The starting design is an antibody Fv modelled against the copper chaperone PCu(A)C from Roseisolibacter, or possibly one domain of it. All structures and effects on binding described here are computed, and none has been measured at the bench.

Target: MYVAFALLADAANVAVDGKLNILGVFDALHAASFPAVHPRVNLVARFKGQASDVGTHRLGLQVTGPGGATLLGHEAQLNIQALPAGVTDVDIPLVQTFDLPLERPGPHTVLLLLDGRVVAQLPLAVQGTGAAPVPAFQPPPGTLLS

Starting design: VH: EVQLQQSGPELVKPGASVKMSCKASGYTFIFVEMHWVKQKPGQGLEWIGYIYPRNDETKYNEKFKGKATLTSDKSSSTAYMELSSLTSEDSAVYYCARGMAFDYWGQGTLVTVSA VL: DIVMTQSPATLSVTPGDRVSLSCRASQSVGDAVHWYRQKSHESPRLLIKYGKMLESGIPSRFSGSGSGSDFTLSINSVEPEDVGVYYCQNTGGTPYTFGSGTKLEIK

Here is the predicted structure of the unmutated complex.
Amino acid sequence: MYVAFALLADAANVAVDGKLNILGVFDALHAASFPAVHPRVNLVARFKGQASDVGTHRLGLQVTGPGGATLLGHEAQLNIQALPAGVTDVDIPLVQTFDLPLERPGPHTVLLLLDGRVVAQLPLAVQGTGAAPVPAFQPPPGTLLS
Amino acid sequence: EVQLQQSGPELVKPGASVKMSCKASGYTFIFVEMHWVKQKPGQGLEWIGYIYPRNDETKYNEKFKGKATLTSDKSSSTAYMELSSLTSEDSAVYYCARGMAFDYWGQGTLVTVSA
Amino acid sequence: DIVMTQSPATLSVTPGDRVSLSCRASQSVGDAVHWYRQKSHESPRLLIKYGKMLESGIPSRFSGSGSGSDFTLSINSVEPEDVGVYYCQNTGGTPYTFGSGTKLEIK
């Protein structure tokens, strides 16, 4: 079984027909101070596989910070139910919401694991907001942006 | 900096219980699994189980169910392991190690079970 | 239980030698294998995670390879500080079993 894609987002859900709705995809976060906890990060993924992948699996989430230290690491059960008659392929959308502890700015890595195996690896840049806010761009009057 | 500081050595009699500690610092304790590992003198490593401090979820190696009990105290960032009904087979160094790939280890707690 | 078989049991080498340590799982574990070095009277130290990922702060002379059931830890130029016992560990299935270790010695 493999991951067709994985990403981080502000919000996501799975519609009744299995479509993913994804809002605010990102690969960077900002925090005013450290240590901090960034609430409600959404890991969004789509698993693809075969009928032999039906059953119970371990789904793991690990986040490492600058210098490689683990900041978050835990696993839960993922159950893939029996396929409908005539269906031979597993196709599972996933939304996993979690709170992310942050100890300092710098490069982070999000690992998605299936049965202890790394199936996705996502970079995440964490930045401090120590600089004064830069004023938003204000176009001249009558300018239309496309 | 991540540190795991374990409690000192224990000399105990057969049939007794012992409770050892692993105090964590340098990270947010509740978000990372804490594992425990046994090493008998001059021998290899044996996984005991883990606790996830955020919700106190535990998982045990079947060999250690009924022998080991894992708990945690979020306010002190401390994980605990209690060993019950001690025998000479329980004489070992016991390590705490954190994360899904055991990226930091405590210094170990020596338990000696002596008649 | 998944049995992790390490070979050789002991490896005696000269500084500068390239060495390879073997770890075989009794069933497929994908890439869910980790490597540790334990120096005398010390705690184990993580070297390689998930088969081939070098842990931060570990010298680049260490590398990991393999997947499924056959794994190798390589040291491309052994240094005297590399003396110790090397353990592989399965986390692909419970219990999370360790191999019996390979003792690396300097001649």

Residues are numbered sequentially along each chain, not by an antibody scheme. The heavy chain lies along target residues A69 to E75 and reaches D99, P101 and E103. The light chain meets target R58, Q62, L111, L113 and G116 to V118. This is the first working design, and each variant is built from and compared with the working design of the moment.

Heavy-chain E33H, in CDR-H1, is strongly disfavored by the calculation. The glutamate hydrogen-bonds to target H74 and the backbone of E75, whereas histidine only grazes them. Heavy-chain E57 and M100 also lose hold of H74, suggesting that the carboxylate organizes this patch. E33 stays.

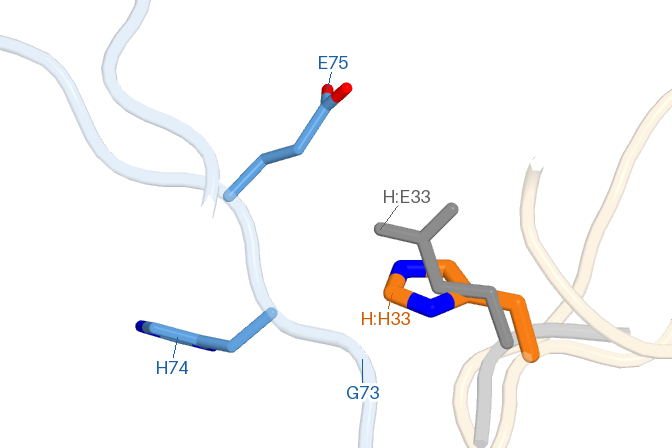
Heavy-chain E33H beside target G73, H74 and E75, with the old side chain gray, the new one orange and the target blue. Each close-up shows one of several predicted models, with close polar atoms joined by dashes; only those that persist from model to model count as bonds in the text.

The calculation strongly disfavors heavy-chain Y52E + light-chain Y50E. Y52 rests on target H74, while Y50 hydrogen-bonds to Q62 and covers L111, L113 and V118. The variant has no reliable placement. Charge probably suits that greasy surface poorly, but neither replacement can be blamed alone.

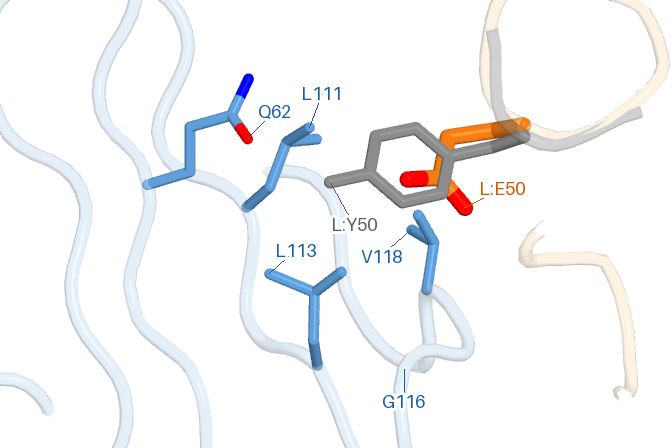
Light-chain Y50E, overlaid on the earlier pose, near target Q62, L111, L113 and V118.

Heavy-chain F31I + light-chain G92L is heavily disfavored. F31 lies against target L72, D99 and P101, and the backbone of G92 bonds to R58. The variant cannot be positioned with confidence. Losing the flat ring or crowding the glycine site could each be responsible.

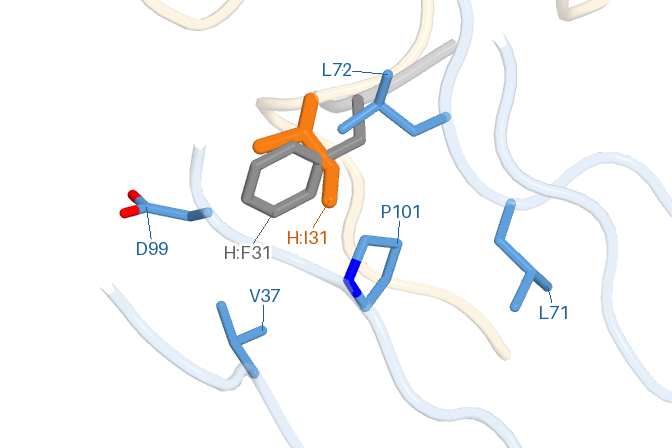
Heavy-chain F31I among target V37, L71, L72, D99 and P101.

Light-chain G30E, in CDR-L1, is favored. Glycine hardly reaches target R117, but glutamate lies along it and forms a salt bridge. That pairing plausibly outweighs the lost contact between light-chain M53 and target V118. E30 joins the working design.

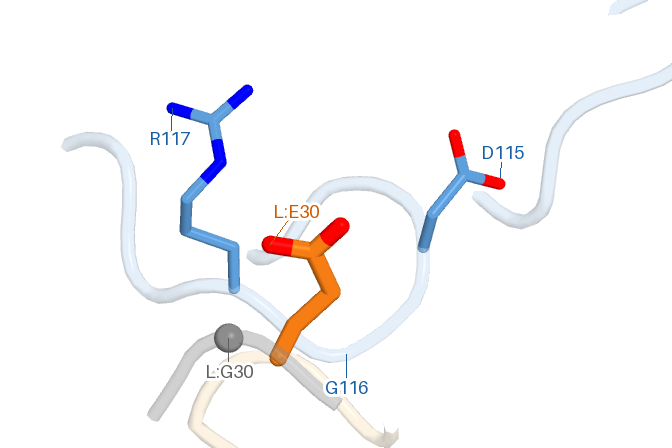
Light-chain G30E next to target D115, G116 and R117.

Light-chain E55Y + S56N makes little difference to the calculation. Tyrosine settles against target G68, and asparagine repeats serine's hydrogen bond to the G67 backbone, but light-chain Y50 slips off L111. These CDR-L2 positions seem tolerant, and neither replacement is kept.

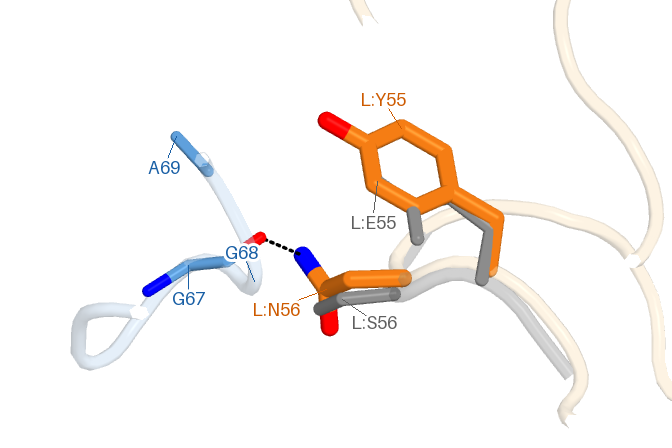
Light-chain E55Y + S56N by target G67, G68 and A69.

Light-chain D31N + G92A also comes out about level. Asparagine keeps the contact with target R117 and the bond to the V118 backbone, although backbone bonds to G116 disappear. Alanine preserves the backbone bond to R58, so position 92 appears to accept a methyl group. The working design stands.

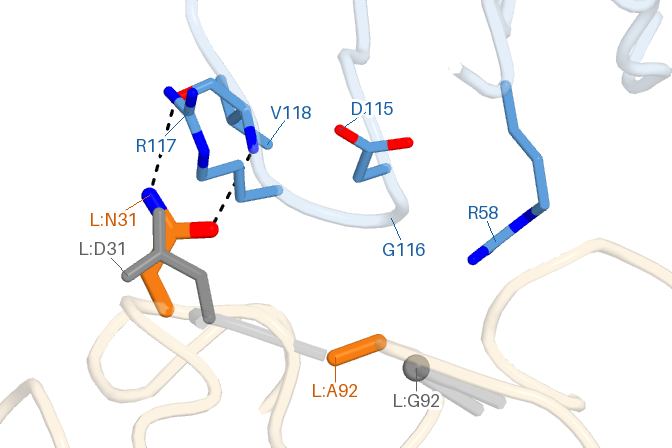
Light-chain D31N + G92A with target R58 and D115 to V118.

Light-chain E30S + D31Y is strongly disfavored. Serine gives up the salt bridge to target R117 and turns to D115. Tyrosine still touches R117 but loses the bonds to the G116 and V118 backbones. Heavy-chain contacts with T70 and H74 also fall away, so the disturbance seems to spread across the interface.

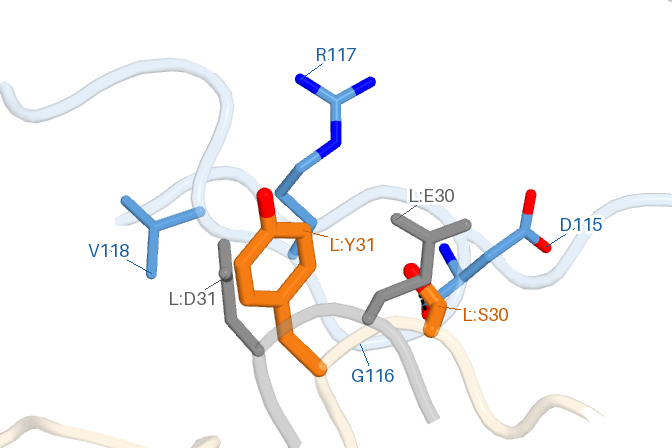
Light-chain E30S + D31Y beside target D115 to V118.

The calculation favors heavy-chain F31Y + M100L. Tyrosine keeps the phenylalanine's contacts with target V37, L72, D99 and P101. In CDR-H3, leucine retains G73 and H74 and adds E75 and L113, while heavy-chain E33 gains backbone bonds to the target strand. The branched side chain may fill this space better, though the two replacements are not separated here. Both are carried forward.

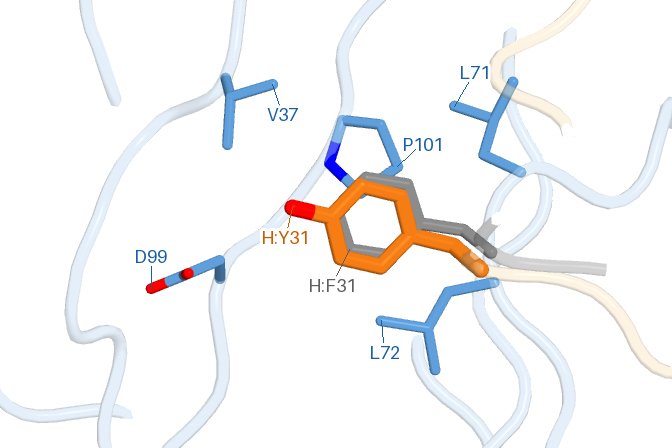
Heavy-chain F31Y among target V37, L71, L72, D99 and P101.

Heavy-chain T28R + light-chain G93S is neither favored nor disfavored. Arginine leans on target P101 but forms no salt bridge with nearby E103, and heavy-chain Y31 loses V37. Serine, like glycine, only brushes R58. Neither is adopted.

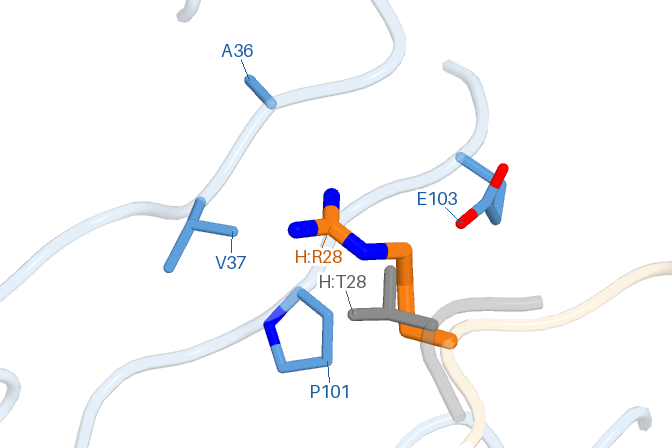
Heavy-chain T28R near target A36, V37, P101 and E103.

Heavy-chain Y52I + light-chain E30D is sharply disfavored. No dependable pose emerges to replace the one with Y52 on target H74 and E30 paired with R117. Aspartate has a shorter reach, but the earlier design docks even with glycine there, which casts more suspicion on the lost ring.

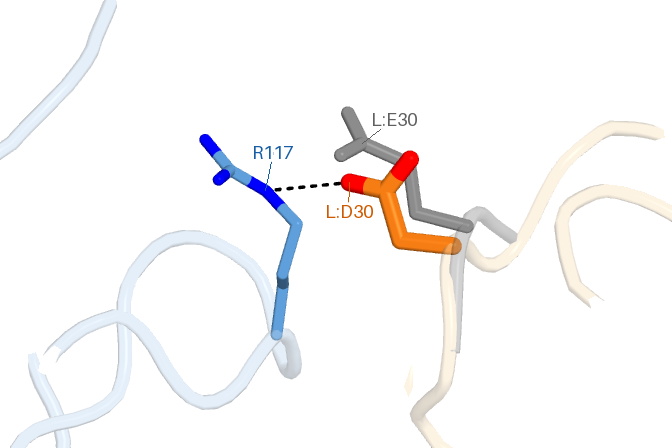
Light-chain E30D beside target R117.

With light-chain G92A + Y96K, the calculation is essentially unmoved. Alanine again keeps the backbone bond to target R58. Y96 hydrogen-bonds to both R58 and E75, whereas lysine forms a salt bridge with E75 but sits near the positive R58. Attraction and repulsion may cancel, and the pair is set aside.

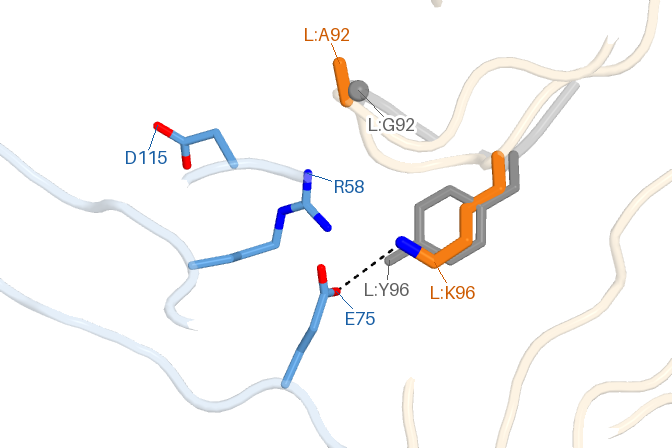
Light-chain G92A + Y96K near target R58, E75 and D115.

Heavy-chain T28R + light-chain Y96K likewise gives no clear change. Arginine again rests on target P101, and lysine makes the same trade between E75 and R58. Heavy-chain Y31 and V32 lose V37 and L71, respectively. The working design is retained.

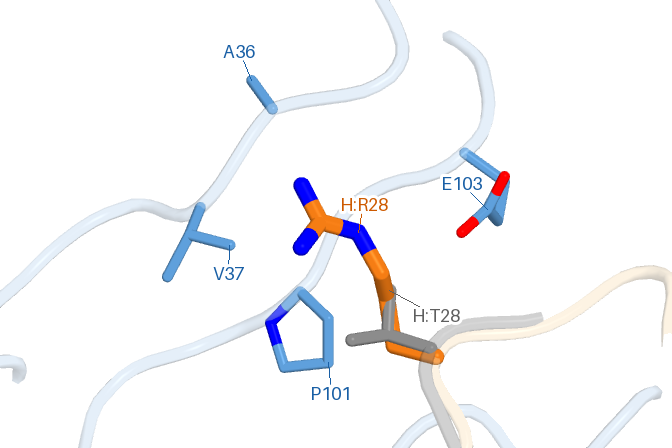
Heavy-chain T28R with target A36, V37, P101 and E103.

Light-chain A32L is strongly disfavored by the calculation. Both side chains touch target G116, but with leucine, heavy-chain L100 loses E75 and L113, and light-chain Y96 loses its bond to R58. The extra bulk probably props the surfaces apart, so alanine remains.

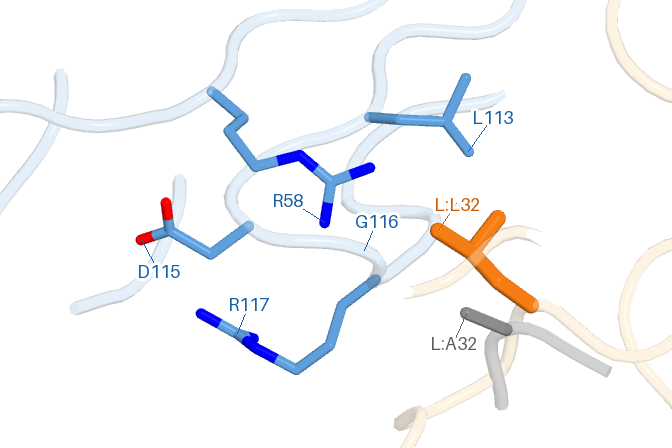
Light-chain A32L near target R58, L113 and D115 to R117.

Heavy-chain Y31F + light-chain E30G scores about even with the working design. Phenylalanine makes the same contacts as tyrosine, while glycine forfeits the salt bridge to target R117. This variant is the starting design with only M100L, which suggests that the leucine carries much of the gain so far. The contacts do not explain why E30 now seems dispensable. Y31 and E30 stay.

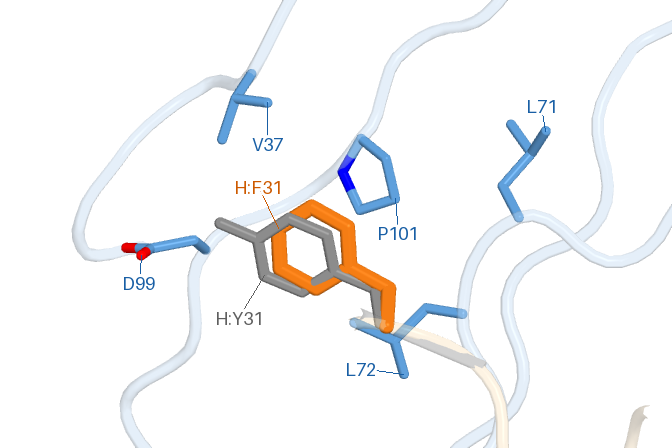
Heavy-chain Y31F among target V37, L71, L72, D99 and P101.

Heavy-chain R54N + light-chain T91D is favored by the calculation. Asparagine abandons the salt bridge to target D99 and finds no lasting partner. In CDR-L3, aspartate keeps threonine's backbone bond to R58 and adds a salt bridge to it, despite lying near the negative E75. Light-chain D31 also lets go of R117 and V118. The new charge pair is a plausible source of the gain, but it is not tested alone. Both replacements enter the working design.

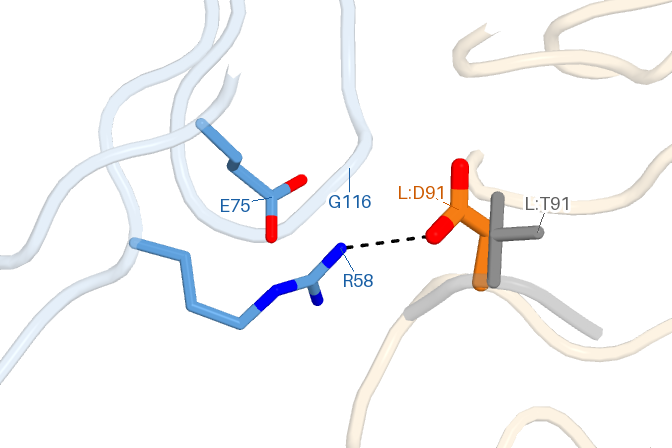
Light-chain T91D with target R58, E75 and G116.

Heavy-chain Y52Q, in CDR-H2, is disfavored. Glutamine trades the ring's contact with target H74 for a hydrogen bond to the E75 backbone. Heavy-chain E33 ends up near the like charge of E75, and heavy-chain T28 loses P101 and E103. As with the other replacements at position 52, the result is consistent with H74 preferring an aromatic neighbor.

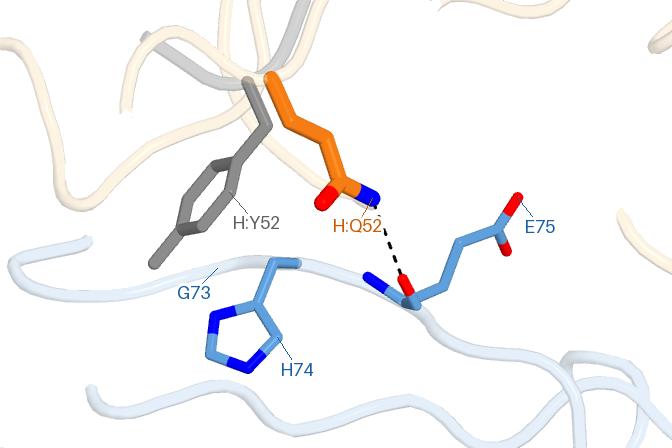
Heavy-chain Y52Q beside target G73, H74 and E75.

The best design overall carries heavy-chain F31Y + R54N + M100L and light-chain G30E + T91D. The calculation favors it over the start by a wide margin and predicts its interface with confidence.

Final design: VH: EVQLQQSGPELVKPGASVKMSCKASGYTFIYVEMHWVKQKPGQGLEWIGYIYPNNDETKYNEKFKGKATLTSDKSSSTAYMELSSLTSEDSAVYYCARGLAFDYWGQGTLVTVSA VL: DIVMTQSPATLSVTPGDRVSLSCRASQSVEDAVHWYRQKSHESPRLLIKYGKMLESGIPSRFSGSGSGSDFTLSINSVEPEDVGVYYCQNDGGTPYTFGSGTKLEIK

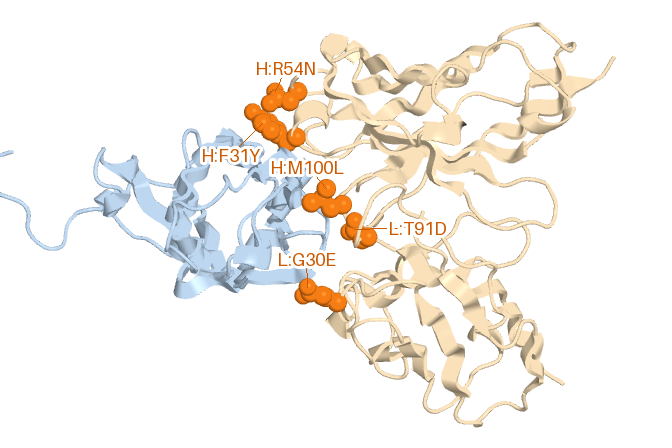
The final complex, with the target pale blue, the binder pale orange and side chains that differ from the start as orange spheres.

The predictions favor a binder that grips the target from T70 to E75, with H74 at the center. Around H74 they favor glutamate at heavy-chain 33, tyrosine at 52 and leucine at 100. Heavy-chain 31 suits either phenylalanine or tyrosine against target L72 and P101. Heavy-chain R98 and D103 at target T70, and light-chain Y50 over L111, L113 and V118, persist from start to finish, though none is tested alone.

Acidic side chains facing the target's arginines appear in favored designs: light-chain D91 at R58 and, less essentially, E30 at R117. Light-chain 32 is best kept small against target G116. The calculation argues against histidine at heavy-chain 33 and against losing the ring at heavy-chain 52. It also gives reason for caution with a bulky light-chain 31 or a charged light-chain 50, and shows no benefit from lysine between target R58 and E75.